Biochemist: The target is mouse transcriptional adaptor 2-like: GSSGSSGIDSGLSPSVLMASNSGRRSAPPLNLTGLPGTEKLNEKEKELCQVVRLVPGAYLEYKSALLNECHKQGGLRLAQARALIKIDVNKTRKIYDFLIREGYITKA

The starting nanobody, numbered sequentially, is: QVQLVESGGGLVQAGGSLRLSCAASGFTTSIDYMAWYRQAPGKEREWVAAITSYRGTTKYADSVKGRFTISRDNAKNTVYLQMNSLKPEDTAVYYCYVLSSGKYWGQGTQVTVSA

Predicted complex (target, then binder):
Amino acid sequence: GSSGSSGIDSGLSPSVLMASNSGRRSAPPLNLTGLPGTEKLNEKEKELCQVVRLVPGAYLEYKSALLNECHKQGGLRLAQARALIKIDVNKTRKIYDFLIREGYITKA
Amino acid sequence: QVQLVESGGGLVQAGGSLRLSCAASGFTTSIDYMAWYRQAPGKEREWVAAITSYRGTTKYADSVKGRFTISRDNAKNTVYLQMNSLKPEDTAVYYCYVLSSGKYWGQGTQVTVSA
Repeated sequence: GSSGSSGIDSGLSPSVLMASNSGRRSAPPLNLTGLPGTEKLNEKEKELCQVVRLVPGAYLEYKSALLNECHKQGGLRLAQARALIKIDVNKTRKIYDFLIREGYITKA
Repeated sequence: QVQLVESGGGLVQAGGSLRLSCAASGFTTSIDYMAWYRQAPGKEREWVAAITSYRGTTKYADSVKGRFTISRDNAKNTVYLQMNSLKPEDTAVYYCYVLSSGKYWGQGTQVTVSA
């Protein structure tokens, strides 16, 4: 993975510090070392988990849920993905877009 | 080259059982999702059951819950569908489906359930 690991200095204006919901203000990539499930990710999935800050095991559960529903009904809309995996809507969108882009699921 | 080989289909009386197998070979990337679909003549293909590679989570169509069980043998890259309490409406060609770096289908195996 390359994105988000560039060593960007975070000493910027207060408006940069207004980032939202977990108390991480300048959110570095998640360190996957030692996290269960990491061994089951390909390199693009590791990059996704690092950048979006997804625990690998949780990501794999979300992937499984979206795969099942997509294949059951022959496609999946983003709204359906949001109803299935009840986490931050921006993370859901990023997982959904990634799974579409990489060919795991198809849009409805 | 990727191959999916289904077996285990046949003719069985209502109330009987069959076990379908789908042996997957030639995959160079991990298999993410395996499923069984079925198609009766003149009908659309219907999703029946699925199993994911992570934690082996299984899902079933409502019409087969409690009667069918999907399972996987990771050492043999083989997925199974145990079909119990078969009904005439289960008559169909059953197709194995695998998602890996692409979408792959088997040739199908006929299941016929007589009254």

Structural biologist: Every structure and effect here comes from a prediction, not a measurement.

Biochemist: What does A50N do in the nanobody's CDR2?

Structural biologist: A50 grazes the target's N68. Computed binding goes down sharply, and the mutant has no reliable pose. There may be too little room for a larger, polar side chain.

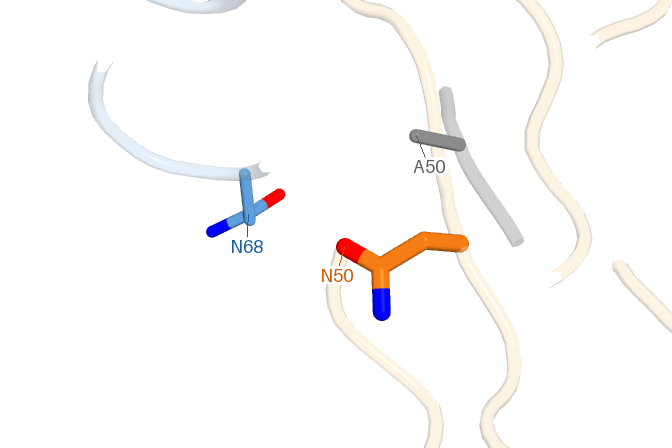
A50N near the target's N68, with old side chains gray, new ones orange and target residues blue. In every panel, a dashed line is a polar contact in that particular model; a bond that most other predictions lack is treated as absent in the text.

Biochemist: And K103R, in CDR3?

Structural biologist: The nanobody's K103 brushes the target's G103 and T106. Computed binding goes up, making this the baseline. Arginine hydrogen-bonds to the target's H71 and the backbone of G103 and Y104, though the nanobody's Y33 loses its bond to N68. The branched guanidinium probably bridges acceptors that lysine cannot.

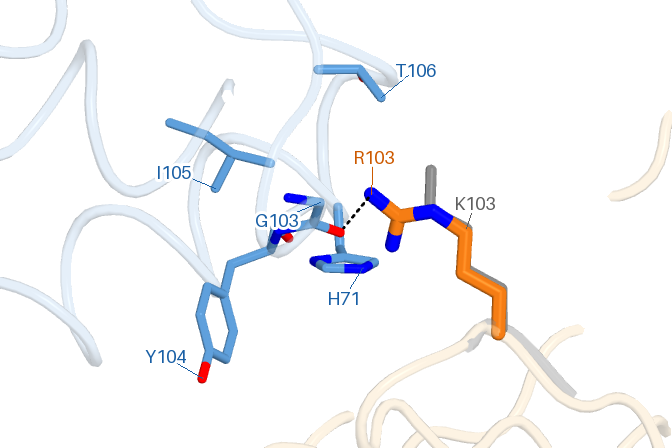
K103R with the target's H71 and G103 through T106.

Biochemist: What about S53A and T57Y in CDR2, with S101G in CDR3?

Structural biologist: None of the old residues touches the target consistently. Computed binding goes up, and all three mutations carry forward. Y57 lies against the target's E61 and S64 and hydrogen-bonds to E61, while Y33 regains its bond. A53 and G101 make no lasting contact, so Y57 is the likeliest contributor, although it is not isolated here.

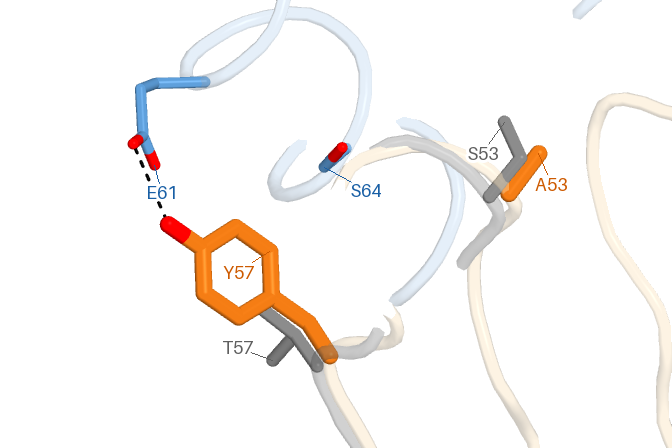
T57Y and S53A with the target's E61 and S64.

Biochemist: How does Y33L fare in CDR1?

Structural biologist: Y33 rests against the target's L67, N68 and H71, hydrogen-bonding to N68. With leucine, computed binding goes up, giving a new baseline. L33 keeps L67 and H71, while the nanobody's Y57 gains a backbone hydrogen bond to N68 and its K59 reaches E69. A smaller hydrophobic residue may let CDR2 settle closer to the helix.

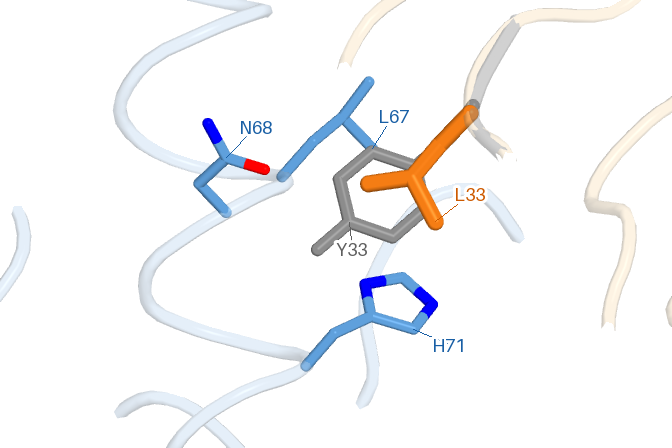
Y33L with the target's L67, N68 and H71.

Biochemist: Suppose we combine R55S, Y57N and R103I.

Structural biologist: R55 forms a salt bridge with the target's E61, Y57 contacts E61, S64 and N68, and R103 bonds to the target's loop backbone. Computed binding goes down steeply, leaving no dependable pose. Removing three polar anchors could explain it, but their shares cannot be separated.

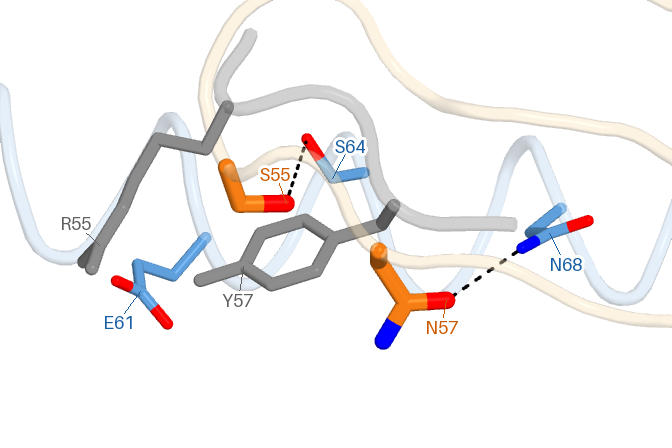
Y57N and R55S with the target's E61, S64 and N68.

Biochemist: What about L33I, Y54F and Y57H together?

Structural biologist: L33 touches the target's L67 and H71, Y54 lies against K40, L60 and E61, and Y57 hydrogen-bonds to E61. Computed binding goes far down, and the placement is uncertain. The substitutions look conservative, but they alter branching and remove two hydroxyls, and any could matter.

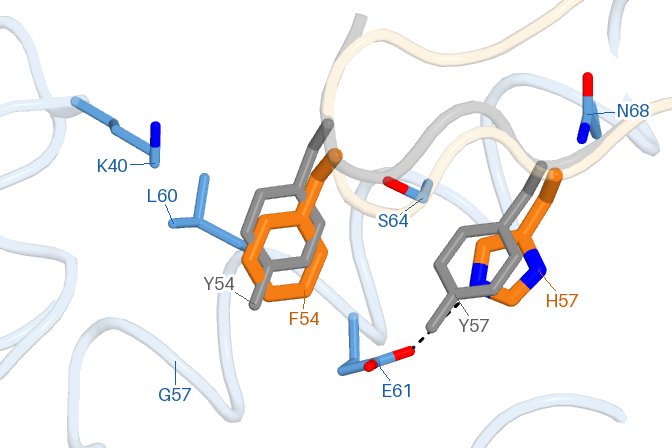
Y54F and Y57H with the target's K40, L60, E61 and S64.

Biochemist: And L33Y with Y57I and, in CDR3, L99W?

Structural biologist: L33 and Y57 sit on the target's helix, and L99 against its Y104. The mutant's computed binding goes down a long way. Y33 recovers its old contacts and W99 touches H71, G103 and Y104, but I57 keeps only E61, and the nanobody's K59 loses its salt bridge to E69. Extra bulk may shift the fit, though no single mutation can be blamed.

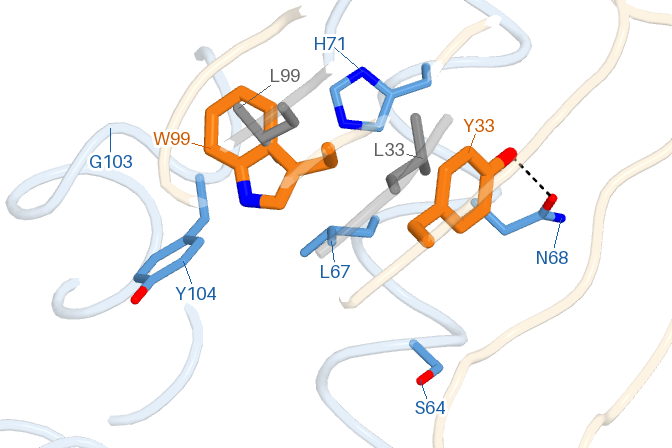
L99W and L33Y with the target's L67, N68, H71 and Y104.

Biochemist: What does R55H do?

Structural biologist: R55 pairs with the target's E61. Computed binding goes down heavily, with no trustworthy pose. Histidine is shorter and mostly neutral, so it probably cannot replace that salt bridge.

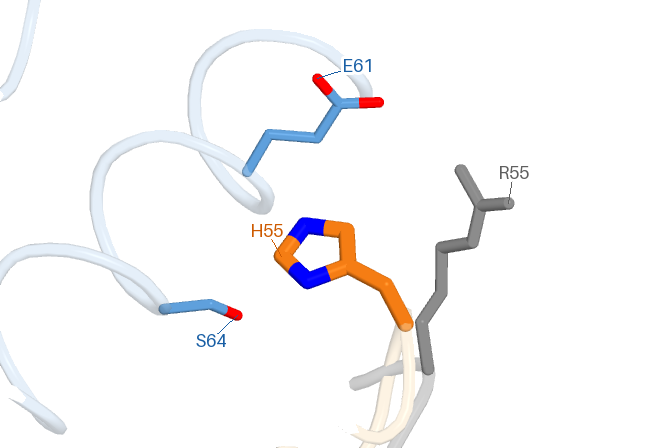
R55H with the target's E61 and S64.

Biochemist: And L99I?

Structural biologist: L99 leans on the target's Y104. Down goes computed binding, by a wide margin. Isoleucine still touches Y104 and adds H71, so the contacts do not explain the loss.

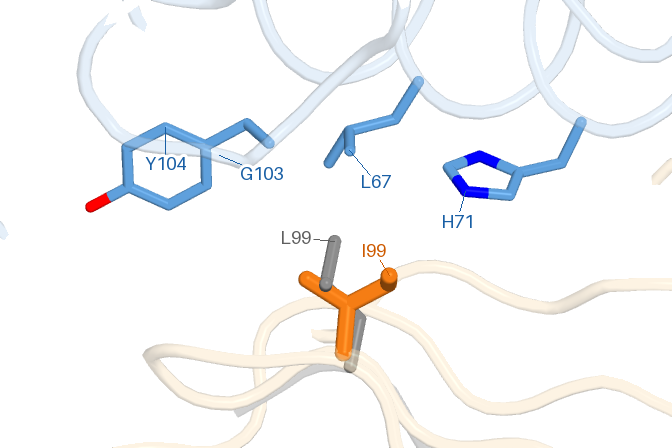
L99I with the target's L67, H71, G103 and Y104.

Biochemist: How about L33Y, Y54L and Y57R?

Structural biologist: L33 meets the target's L67 and H71, Y54 covers K40, L60 and E61, and Y57 spans E61 and S64. Computed binding goes down greatly. R57 makes a salt bridge with E61 and Y33 bonds to N68, but L54 only skims the surface and K59 loses E69. The new polar contacts apparently cannot offset the altered packing.

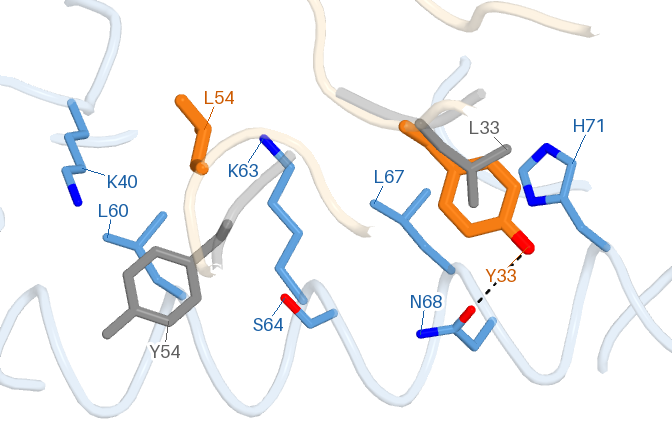
Y54L and L33Y with the target's K40, L60, L67, N68 and H71.

Biochemist: What happens with T52I, in CDR2?

Structural biologist: T52 sits against the target's S64. Computed binding goes down drastically, and no pose is convincing. Isoleucine may be too large or too nonpolar beside that serine.

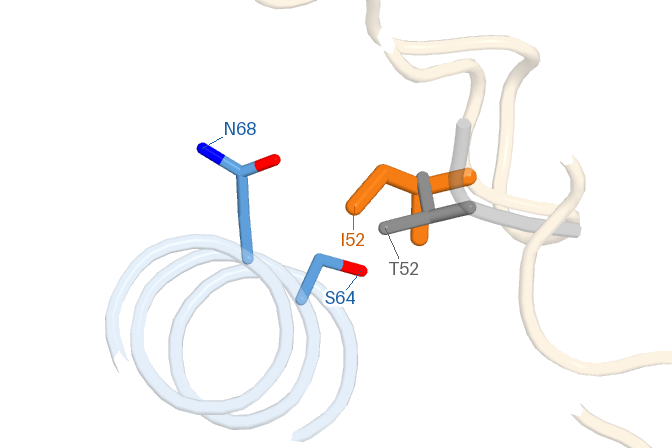
T52I with the target's S64 and N68.

Biochemist: And Y57N alone?

Structural biologist: Y57 packs against the target's E61 and S64 and hydrogen-bonds to E61. Computed binding goes down, plainly but not drastically. N57 keeps the backbone bond to N68, and both it and T52 hydrogen-bond to S64, but the E61 contact disappears. The ring's reach and surface seem worth more. This also suggests that Y57N alone does not explain the collapse alongside R55S and R103I.

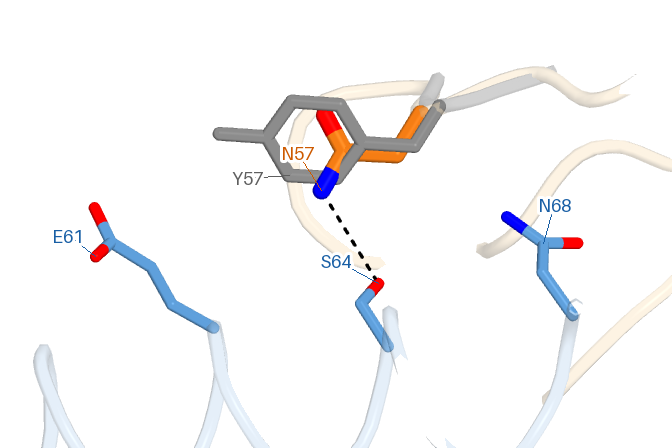
Y57N with the target's E61, S64 and N68.

Biochemist: What if Y57N comes with R55L and, in CDR1, D32G?

Structural biologist: D32 forms a salt bridge with the target's K63 and touches Y104, while R55 and Y57 hold E61. Here computed binding goes down severely, without a credible pose. That exceeds the cost of Y57N alone, plausibly because two salt bridges vanish as well.

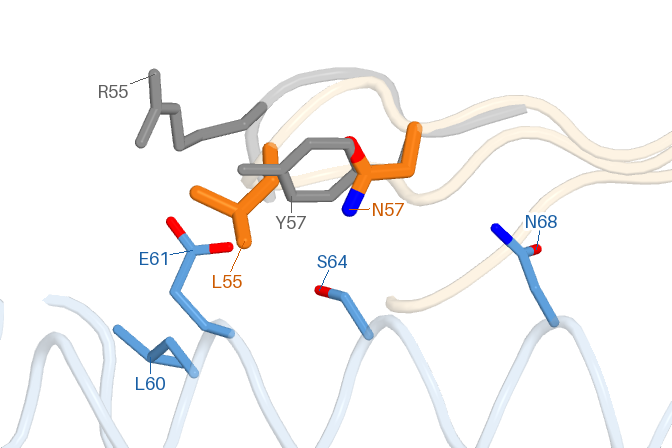
Y57N and R55L, laid onto the baseline's pose, with the target's L60, E61, S64 and N68.

Biochemist: What does L99F give?

Structural biologist: L99 contacts only the target's Y104. With the ring, computed binding goes far down. F99 reaches L67, H71 and Y104, but the nanobody's D32 loses Y104 and its R103 loses the bond to the target's G103. Bulk may displace these neighbours, but isoleucine also fares poorly, so leucine's particular shape probably matters.

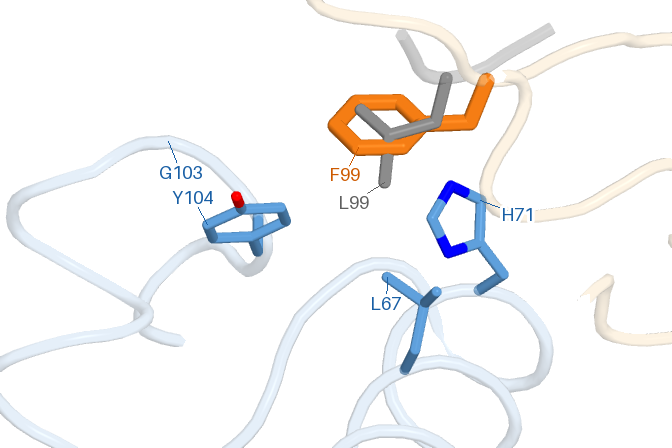
L99F with the target's L67, H71, G103 and Y104.

Biochemist: And L33I by itself?

Structural biologist: L33 rests on the target's L67 and H71. Computed binding goes down substantially. Isoleucine touches the same pair, and the framework's Y37 gains a hydrogen bond to H71, so the contacts offer no explanation. Branching next to the backbone may fit poorly, and this mutation could account for much of the loss with Y54F and Y57H.

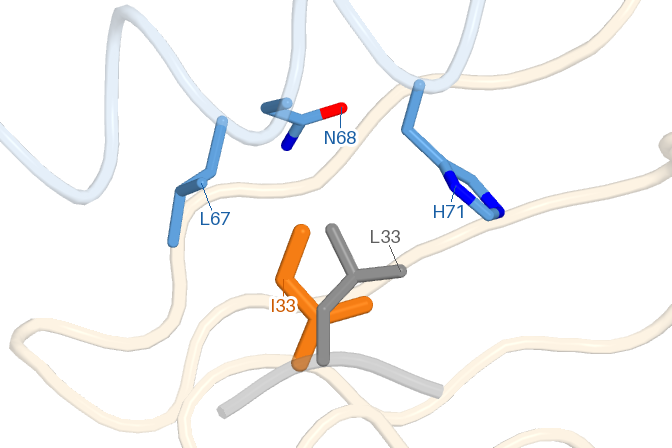
L33I with the target's L67, N68 and H71.

Biochemist: What about T52Y?

Structural biologist: Again T52's partner is the target's S64. Computed binding goes down sharply, with the pose unresolved. Tyrosine retains a hydroxyl yet fares poorly like isoleucine, which points to limited space.

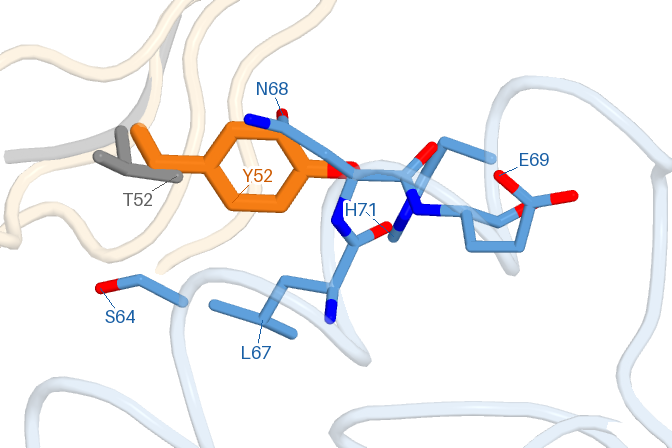
T52Y, laid onto the baseline's pose, with the target's S64, L67, N68 and H71.

Biochemist: And L33K?

Structural biologist: Leucine provides nonpolar contact with the target's L67 and H71. For lysine, computed binding goes a long way down, and no reliable pose emerges. Burying a charge against that patch is probably costly.

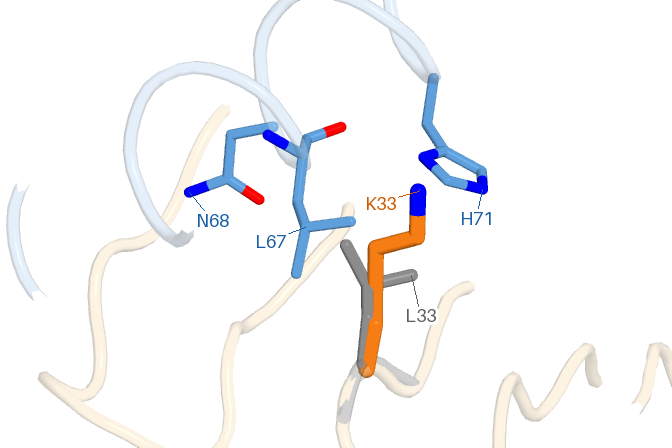
L33K, laid onto the baseline's pose, with the target's L67, N68 and H71.

Biochemist: How does Y97H fare in CDR3?

Structural biologist: Y97 both packs against and hydrogen-bonds to the target's H71. Computed binding goes down. H97 makes only glancing contact there, presumably because it lacks tyrosine's reach.

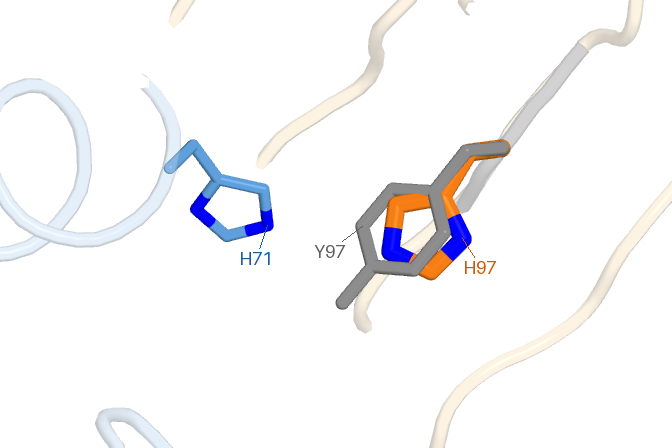
Y97H with the target's H71.

Biochemist: Which design is best overall?

Structural biologist: The baseline carrying Y33L, S53A, T57Y, S101G and K103R. Its computed binding is far above the start's, and its interface is confidently predicted: QVQLVESGGGLVQAGGSLRLSCAASGFTTSIDLMAWYRQAPGKEREWVAAITAYRGYTKYADSVKGRFTISRDNAKNTVYLQMNSLKPEDTAVYYCYVLSGGRYWGQGTQVTVSA

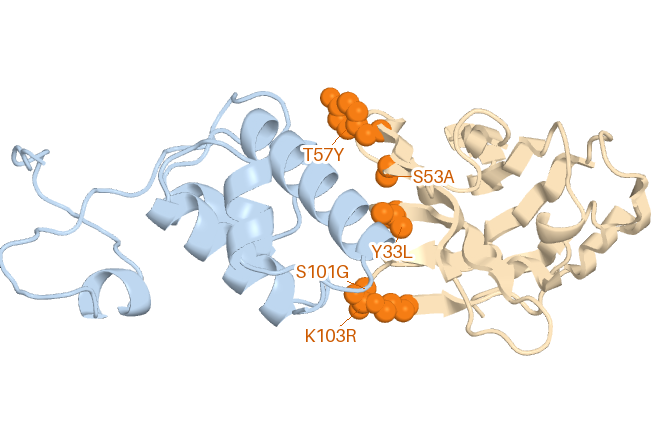
The final complex, target pale blue and nanobody pale orange, with side chains that differ from the start as orange spheres.

Biochemist: So what does this target want from a binder?

Structural biologist: The predictions favor a close fit along its helix from L60 to K72 and the loop around Y104. On the nanobody, they favor leucine at 33 against L67 and H71, and at 99 against Y104. They prefer R55 and Y57 to engage E61, Y97 to hold H71, and R103 to bond to the loop backbone. D32 and K59 pair with the target's K63 and E69, while Y54 and W47 add packing, though none of these four is changed alone.

The predictions disfavor larger residues at 50 and 52, losing the charge at 55, shortening the tyrosines at 57 and 97, and lysine at 33. Even isoleucine or an aromatic ring is a poor substitute for either leucine, so extra contacts need not mean better predicted binding.